# Reshaping a minibinder against an F420-dependent oxidoreductase

The starting design is a helical, 79-residue minibinder that rests its second helix and C-terminal end against the target, a TIGR03618 family F420-dependent PPOX class oxidoreductase from Actinomycetes.

Target: MSVEFTAAVASILDAPEFATLATLQPDGQPQLSVVWLARDGDDLLMSTVKGRQKHRNLGRDPRATVLVYPKANPYSYVEVRGTVTMTEEGGRELIDRLNLQYTGGDRYTMDDGSDNVRVVIRLTPSKVIAL

Starting binder: SLSKKERKKIHSKLKALIKEHGSPPGASDKLVANLERDVDGFKDELVIALLAEAERLKKKGASKKELADFLDHVEDSAP

Predicted structure:
């Protein structure tokens, strides 16, 4: 059974706020990083690069938690817990979409000249915690 | 923001420090690509902070694990 976002939660998730993604190290320690966030219905989308620490962690243990809040009112935070699937398909499209949402640029250029492989992180929520 | 000359100098220092201390394959190339991109002012401040941390690690004689953790952090400092 999928978890649905209320309108209030969706509003926070759809804003270009910086999110914190928690993944699990091999020893169970949370590893945190800052990510750009997009919503696809009841799922959350994030971009990574093949081989990054978060990519390695999620490949081993797909459990993840996302924290996001409006900068102006951080105690109105949203915590989303769930499980991740990952695919390279659509990776270029997603990072370009996120770049537009967060910077206003229509193409993400920070990968130019690299051998980066973009990976779509799709988080399916199991629990949403918000005020 | 950093001038082109300043970016090149910082880039050369970071690459040399990473090479001297050893790193995962390809890590220095990713750092180079990130440092050379002309993206808003947050990148300049981040680049300065990363160089400072790399120099601190060099001065203390950082372990292999500490260097790997630093490189993971560098990679996570971008979208």
């Amino acid at each position: 059974m999928s978890v649905e976002f209320t309108a209030a939660v969706a509003s926070i998730l759809d804003a270009p706020e910086f999110a914190t993604l928690a993944t699990l190290q091999p020893d169970g320690q949370p590893q945190l990083s800052v990510v750009w966030l997009a919503r696809d219905g009841d799922d959350l989308l994030m971009s990574t690069v093949k081989g990054r620490q978060k990519h390695r962690n999620l490949g081993r243990d797909p459990r993840a938690t996302v924290l996001v809040y409006p900068k102006a009112n951080p105690y109105s935070y949203v915590e989303v817990r769930g499980t991740v699937t990952m695919t390279e398909e659509g990776g270029r499209e997603l990072i370009d979409r996120l770049n537009l949402q967060y910077t206003g640029g229509d193409r993400y250029t920070m990968d130019d000249g690299s051998d980066n492989v973009r990976v779509v992180i799709r988080l399916t929520p199991s629990k949403v915690i918000a005020l | 923001s950093l001038s082109k000359k300043e970016r090149k100098k910082i880039h050369s220092k970071l690459k040399a420090l990473i090479k001297e201390h050893g790193s995962p394959p390809g890590a220095s190339d990713k750092l180079v690509a990130n440092l050379e991109r002309d993206v808003d002012g947050f990148k300049d401040e981040l680049v300065i902070a990363l160089l400072a941390e790399a120099e601190r690690l060099k001065k203390k004689g950082a372990s292999k694990k500490e260097l790997a953790d630093f490189l993971d952090h560098v990679e996570d400092s971008a979208p």

On the binder's fourth helix, Asp72 and Asp76 form salt bridges with the target's Arg56 and Lys54. The binder's terminal Pro79 lies against the target's Trp36 and Tyr108, while Arg37, on its second helix, meets target Met110.

All structures and binding outcomes here are computed, not measured. Each mutant is built from and compared with the parent, the best design up to that point.

## Asn34→Asp and Lys43→Met

The binder's Asn34, on helix 2, has no lasting target contact, and its loop residue Lys43 only grazes target Met110. Once both substitutions are in the sequence, predicted affinity is lower. The mutant cannot be placed reliably on the target. Both changes make the binder more negative, which may be unwelcome near the target's Asp111, Asp112 and Asp115.

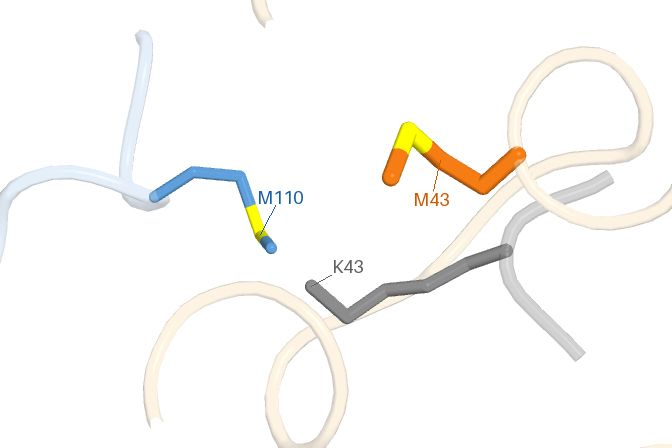
Lys43→Met beside target Met110, with the old side chain gray, the new one orange and target residues blue. The close-ups each come from a single predicted structure, whose polar contacts are dashed; the discussion ignores those that don't recur across predictions.

## Arg37→Tyr and Asp76→Glu

The binder's Arg37 leans on target Met110. Its Asp76 hydrogen-bonds to Gln31, rests against Ser33 and pairs with Lys54. Carrying both substitutions, the binder is predicted to bind worse than the parent. No dependable pose emerges. Glutamate keeps the charge but may overreach, and tyrosine gives up arginine's charge and flexibility; either could be responsible.

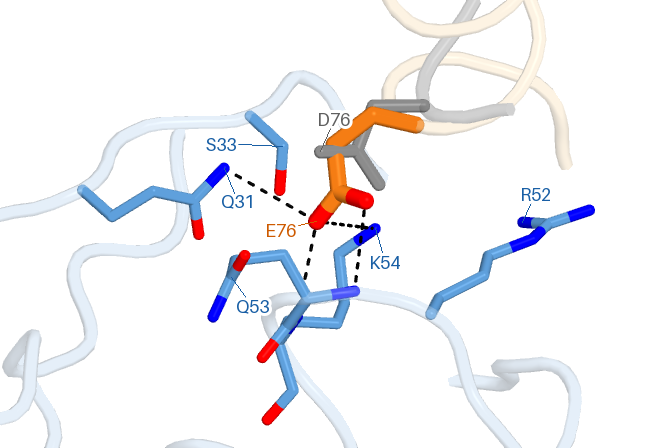
Asp76→Glu with target Gln31, Ser33 and Lys54.

## Asp38→Leu and Glu75→Asn

Asp38, on binder helix 2, makes no consistent contact, while Glu75, on helix 4, hydrogen-bonds through its backbone to target Arg52. The pair enhances predicted affinity and is carried forward. Leu38 brushes target Met110, and Asn75 keeps the backbone bond. Replacing an acid with a hydrophobic group near methionine plausibly helps, though this mutant cannot separate the two changes.

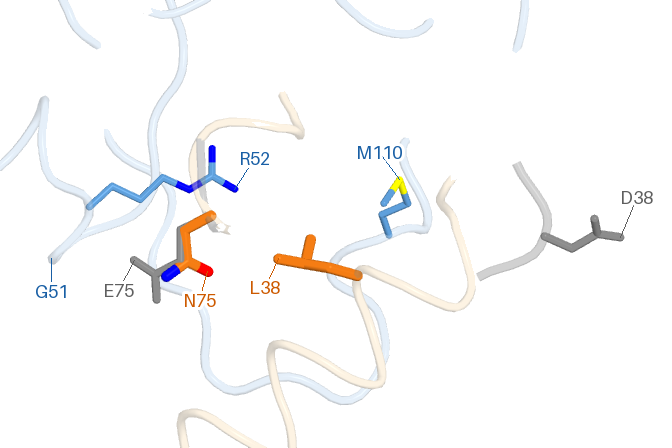
Glu75→Asn and Asp38→Leu with target Arg52 and Met110.

## Leu38→Trp and Asp72→Thr

The parent's Leu38 lightly touches target Met110, and its Asp72 sits against Gln53 while pairing with Arg56. This mutant may well bind far less tightly, according to the prediction. Its placement is uncertain. Tryptophan could crowd the interface, or threonine, branched close to the backbone, could unsettle helix 4.

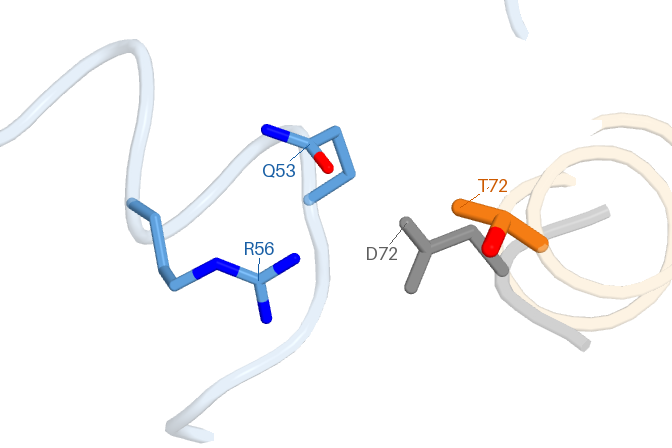
Asp72→Thr with target Gln53 and Arg56.

## Ala78→Val

Ala78, in the binder's tail, offers a backbone hydrogen bond to target Arg52. With valine here, predicted affinity is diminished relative to the parent. The bond survives, and the binder's Pro79 even gains a backbone bond to target Tyr108. The contacts do not explain the decline, although the tail may prefer a smaller side chain.

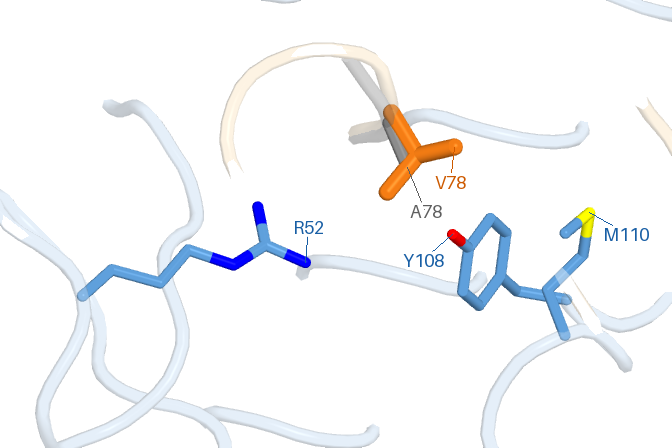
Ala78→Val among target Arg52, Tyr108 and Met110.

## Asp72→Asn

The binder's Asp72 contacts target Gln53 and forms the salt bridge with Arg56. The computed verdict on Asp72→Asn is that binding holds about steady, and the parent is kept. Asn72 loses the salt bridge but stays against Gln53 and now hydrogen-bonds to it. The charge appears dispensable when a similarly shaped polar group takes over.

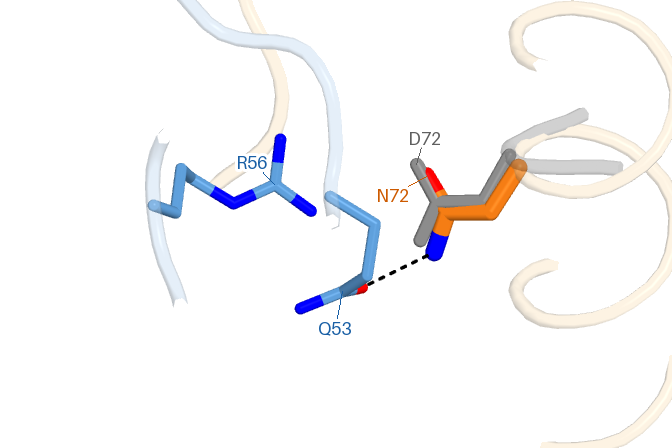
Asp72→Asn with target Gln53 and Arg56.

## Gly41→Met

Gly41, at the end of binder helix 2, makes only glancing contact with target Met110. Once methionine is in the sequence, affinity is expected to be far lower. There is no trustworthy pose to inspect. A purely hydrophobic side chain may be a poor match for the polar groups surrounding Met110.

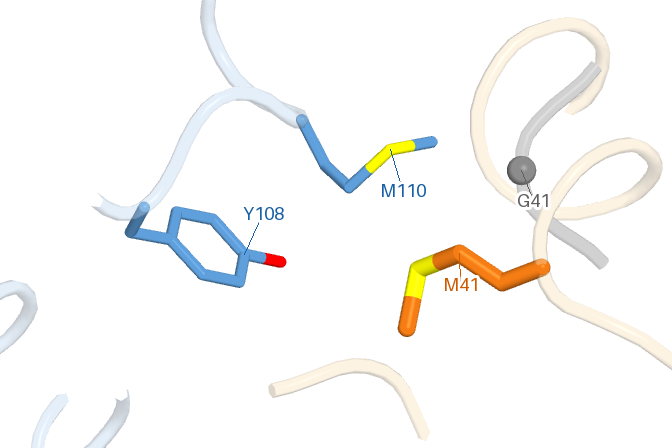
Gly41→Met near target Tyr108 and Met110.

## Arg37→Gln and Asp76→Tyr

In the current parent, Arg37 hydrogen-bonds to the backbone of target Asp112 and Gly113 and lies along Gly113 and Ser114. Binder Asp76 still engages Gln31, Ser33 and Lys54. Carrying these substitutions, the binder is predicted to bind far worse, and it finds no convincing pose. Glutamine lacks arginine's reach and charge, while tyrosine cannot form the Lys54 salt bridge. Two anchors are probably disturbed at once.

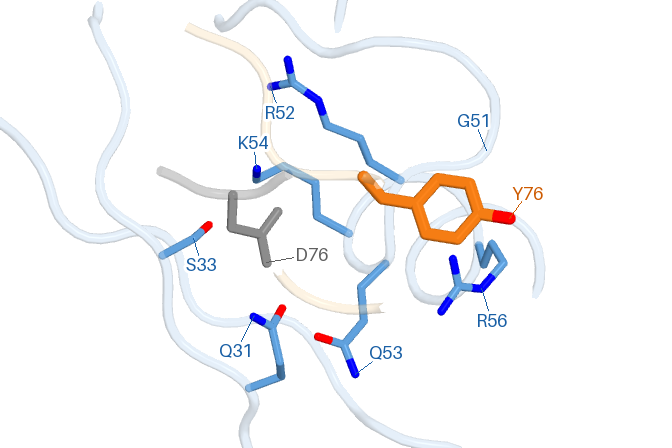
Asp76→Tyr, laid onto the parent's pose, with target Gln31, Ser33 and Lys54.

## Asn34→Phe and Leu38→Glu

The binder's Asn34 now skims target Ser114 and Asn116, and its Leu38 skims Met110. Together, the substitutions greatly reduce predicted affinity. The complex is too uncertain to assign contacts. Phenylalanine brings a bulky ring to a polar patch, and glutamate puts negative charge back near an acidic loop, so both are plausible causes.

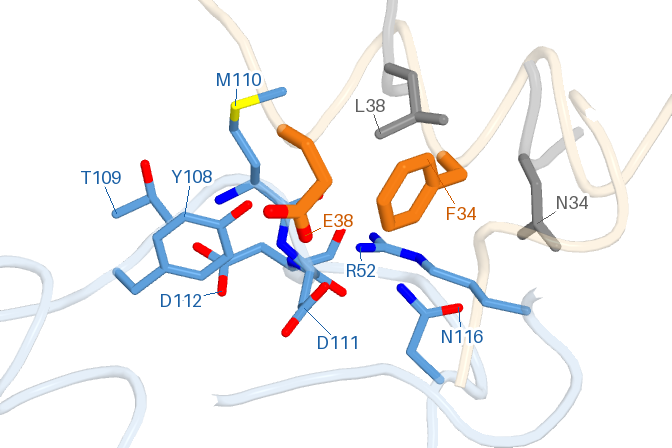
Asn34→Phe and Leu38→Glu, laid onto the parent's pose, near target Met110, Asp112 and Asn116.

## Asp72→Tyr and Asp76→Asn

These two binder aspartates pair with target Arg56 and Lys54 and touch neighboring polar residues. In the model, the double mutant may well bind far less tightly than the parent. It has no reliable pose. Since Asp72→Asn is tolerated, losing the Arg56 bridge alone is an unlikely explanation. Tyrosine's bulk, the missing charge at 76 or the loss of both bridges could matter.

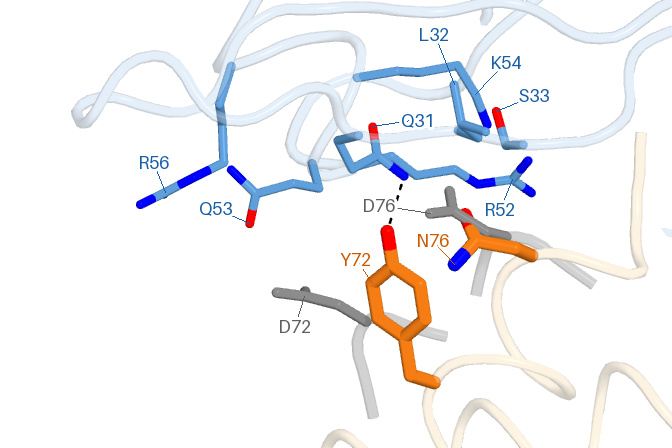
Asp76→Asn and Asp72→Tyr with target Gln53, Lys54 and Arg56.

## Asn75→Thr

The binder's Asn75 holds target Arg52 through a backbone hydrogen bond. With threonine, predicted affinity is sharply diminished, and the binding mode becomes unclear. Glutamate and asparagine both support this bond, and neither branches at its first side-chain carbon. Threonine does, which may distort the end of the helix.

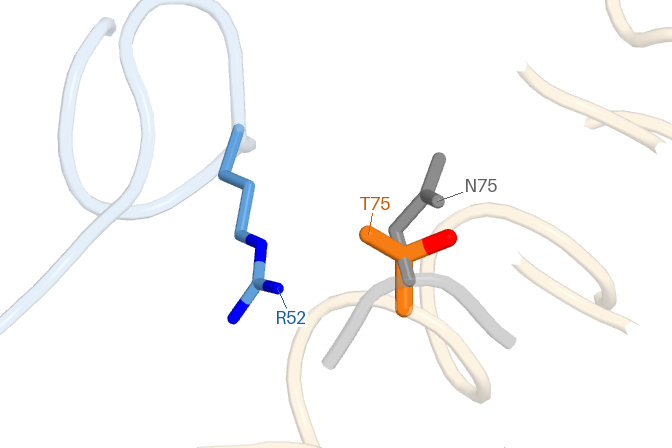
Asn75→Thr beside target Arg52.

## Gly41→Lys

The binder's Gly41 has no side chain and only just reaches target Met110. The computed verdict on Gly41→Lys is improved binding, making this the new parent. Lys41 lies against Met110 and hydrogen-bonds to the backbone of target Thr109, while binder Pro79 gains a backbone bond to Tyr108.

Methionine at this position suggests that length alone is not enough. Lysine offers a similar hydrocarbon stretch, but its charged tip probably suits the polar, acidic loop.

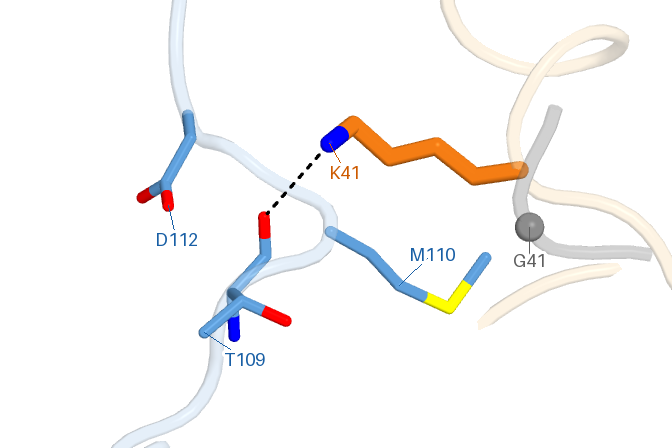
Gly41→Lys with target Thr109, Met110 and Asp112.

## Lys4→Glu and Asn75→Glu

Lys4, on binder helix 1, has no regular target contact, and Asn75 makes the backbone bond to target Arg52. Once both glutamates are in the sequence, predicted affinity is higher, and both are kept.

Glu4 stays clear of the target. Glu75, a return to the starting residue, now rests against Arg52 in place of the backbone bond. Two other hydrogen bonds disappear, from binder Asn34 to Asp115 and from Lys41 to Thr109, so lysine's value may not hinge on that bond. An acid could suit the nearby arginine, but the contacts do not clearly explain the gain or assign it to either change.

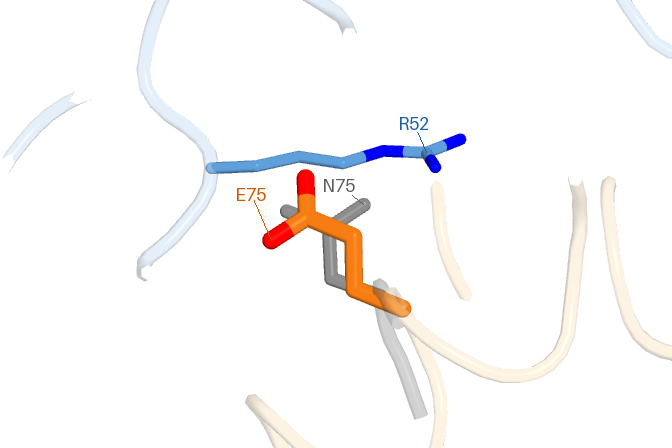
Asn75→Glu beside target Arg52.

## Pro25→Ala

Pro25, at the end of binder helix 1, makes no persistent contact with the target. Carrying alanine, the binder is predicted to bind better and becomes the parent. Ala25 makes no persistent contact either, so the benefit is presumably indirect. Removing proline's rigid ring may let the turn into helix 2 settle more favorably.

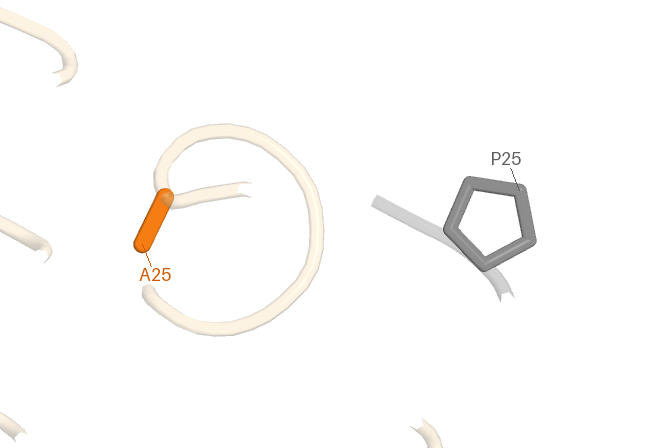
Pro25→Ala, with the old binder laid onto the new pose and no target residue close enough to draw.

## Phe42→Tyr and Ala78→Ser

The binder's loop residue Phe42 presses on target Met110, and Ala78 bonds through its backbone to Arg52. These substitutions, each adding a hydroxyl, greatly reduce predicted affinity.

Ser78 adds a hydrogen bond to Arg52, and binder Asp76 regains one to Gln31. However, Tyr42 leaves Met110, binder Arg37 loses its hold on Asp112 and Gly113, and Pro79 loses its bond to Tyr108. Weaker packing along the target loop may outweigh the new bonds, though neither substitution is tested alone.

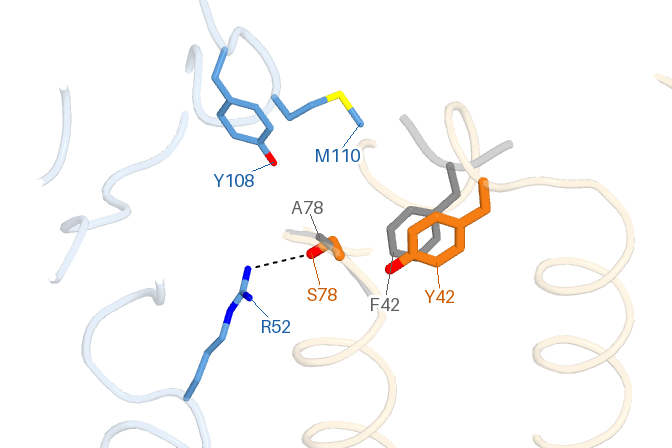
Ala78→Ser and Phe42→Tyr with target Arg52, Tyr108 and Met110.

## Pro79→Thr

The binder's Pro79 nestles against target Trp36 and Tyr108, and its backbone bonds to Arg52, Tyr108 and Arg118. Taken alone, the threonine mutant may well bind far less tightly, by prediction, so the parent stands. Thr79 keeps all those contacts, and binder Asp76 regains its Gln31 bond, leaving the drop unexplained by contacts. Proline's ring may stiffen the tail and fit the aromatic surfaces more closely.

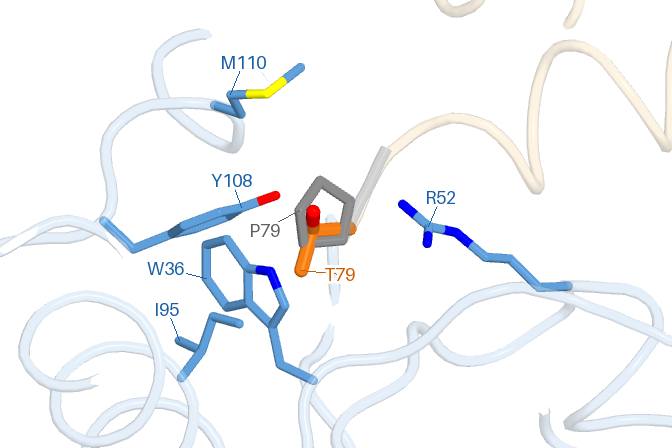
Pro79→Thr with target Trp36, Arg52 and Tyr108.

## The design and its complex

The overall best design carries Lys4→Glu, Pro25→Ala, Asp38→Leu and Gly41→Lys, with position 75 back at glutamate. It is predicted to bind far better than the starting design, and its interface is modelled with confidence.

Final binder: SLSEKERKKIHSKLKALIKEHGSPAGASDKLVANLERLVDKFKDELVIALLAEAERLKKKGASKKELADFLDHVEDSAP

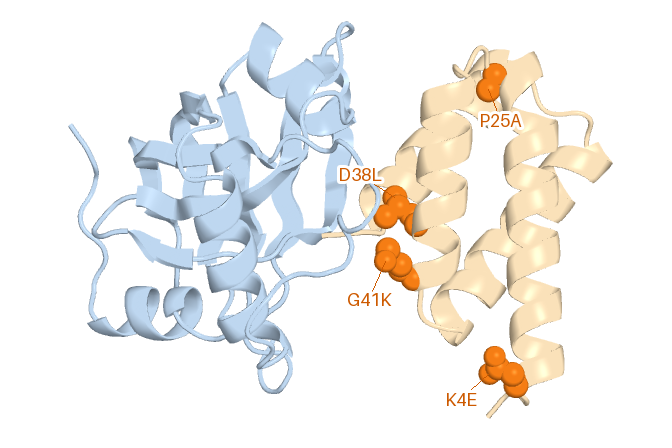
The whole final complex, with the target pale blue, the binder pale orange and side chains that differ from the start as orange spheres.

## What this target wants from a binder

Along the target's loop from Tyr108 to Asn116, the predictions favor positive side chains alongside hydrophobic packing. Binder Lys30 pairs with Asp115, Arg37 bonds to the backbone of Met110 and Asp112, and Lys41 and Phe42 cover Met110. Leucine at 38 belongs to the favored combination.

Opposite the target's Arg52, Lys54 and Arg56, they favor acids on helix 4: Glu75, Asp76 and Asp72, the last replaceable by asparagine. The tail does best with a small Ala78 and with Pro79 against Trp36 and Tyr108, its backbone available to Arg52 and Arg118. Away from the interface, alanine is preferred to proline at 25.

The clearest things to avoid are methionine at 41, valine at 78 and threonine at 75 or 79. Replacing Arg37, Phe42 or Asp76, or putting large aromatics at 34, 38 or 72, also looks risky, although that evidence comes only from double mutants.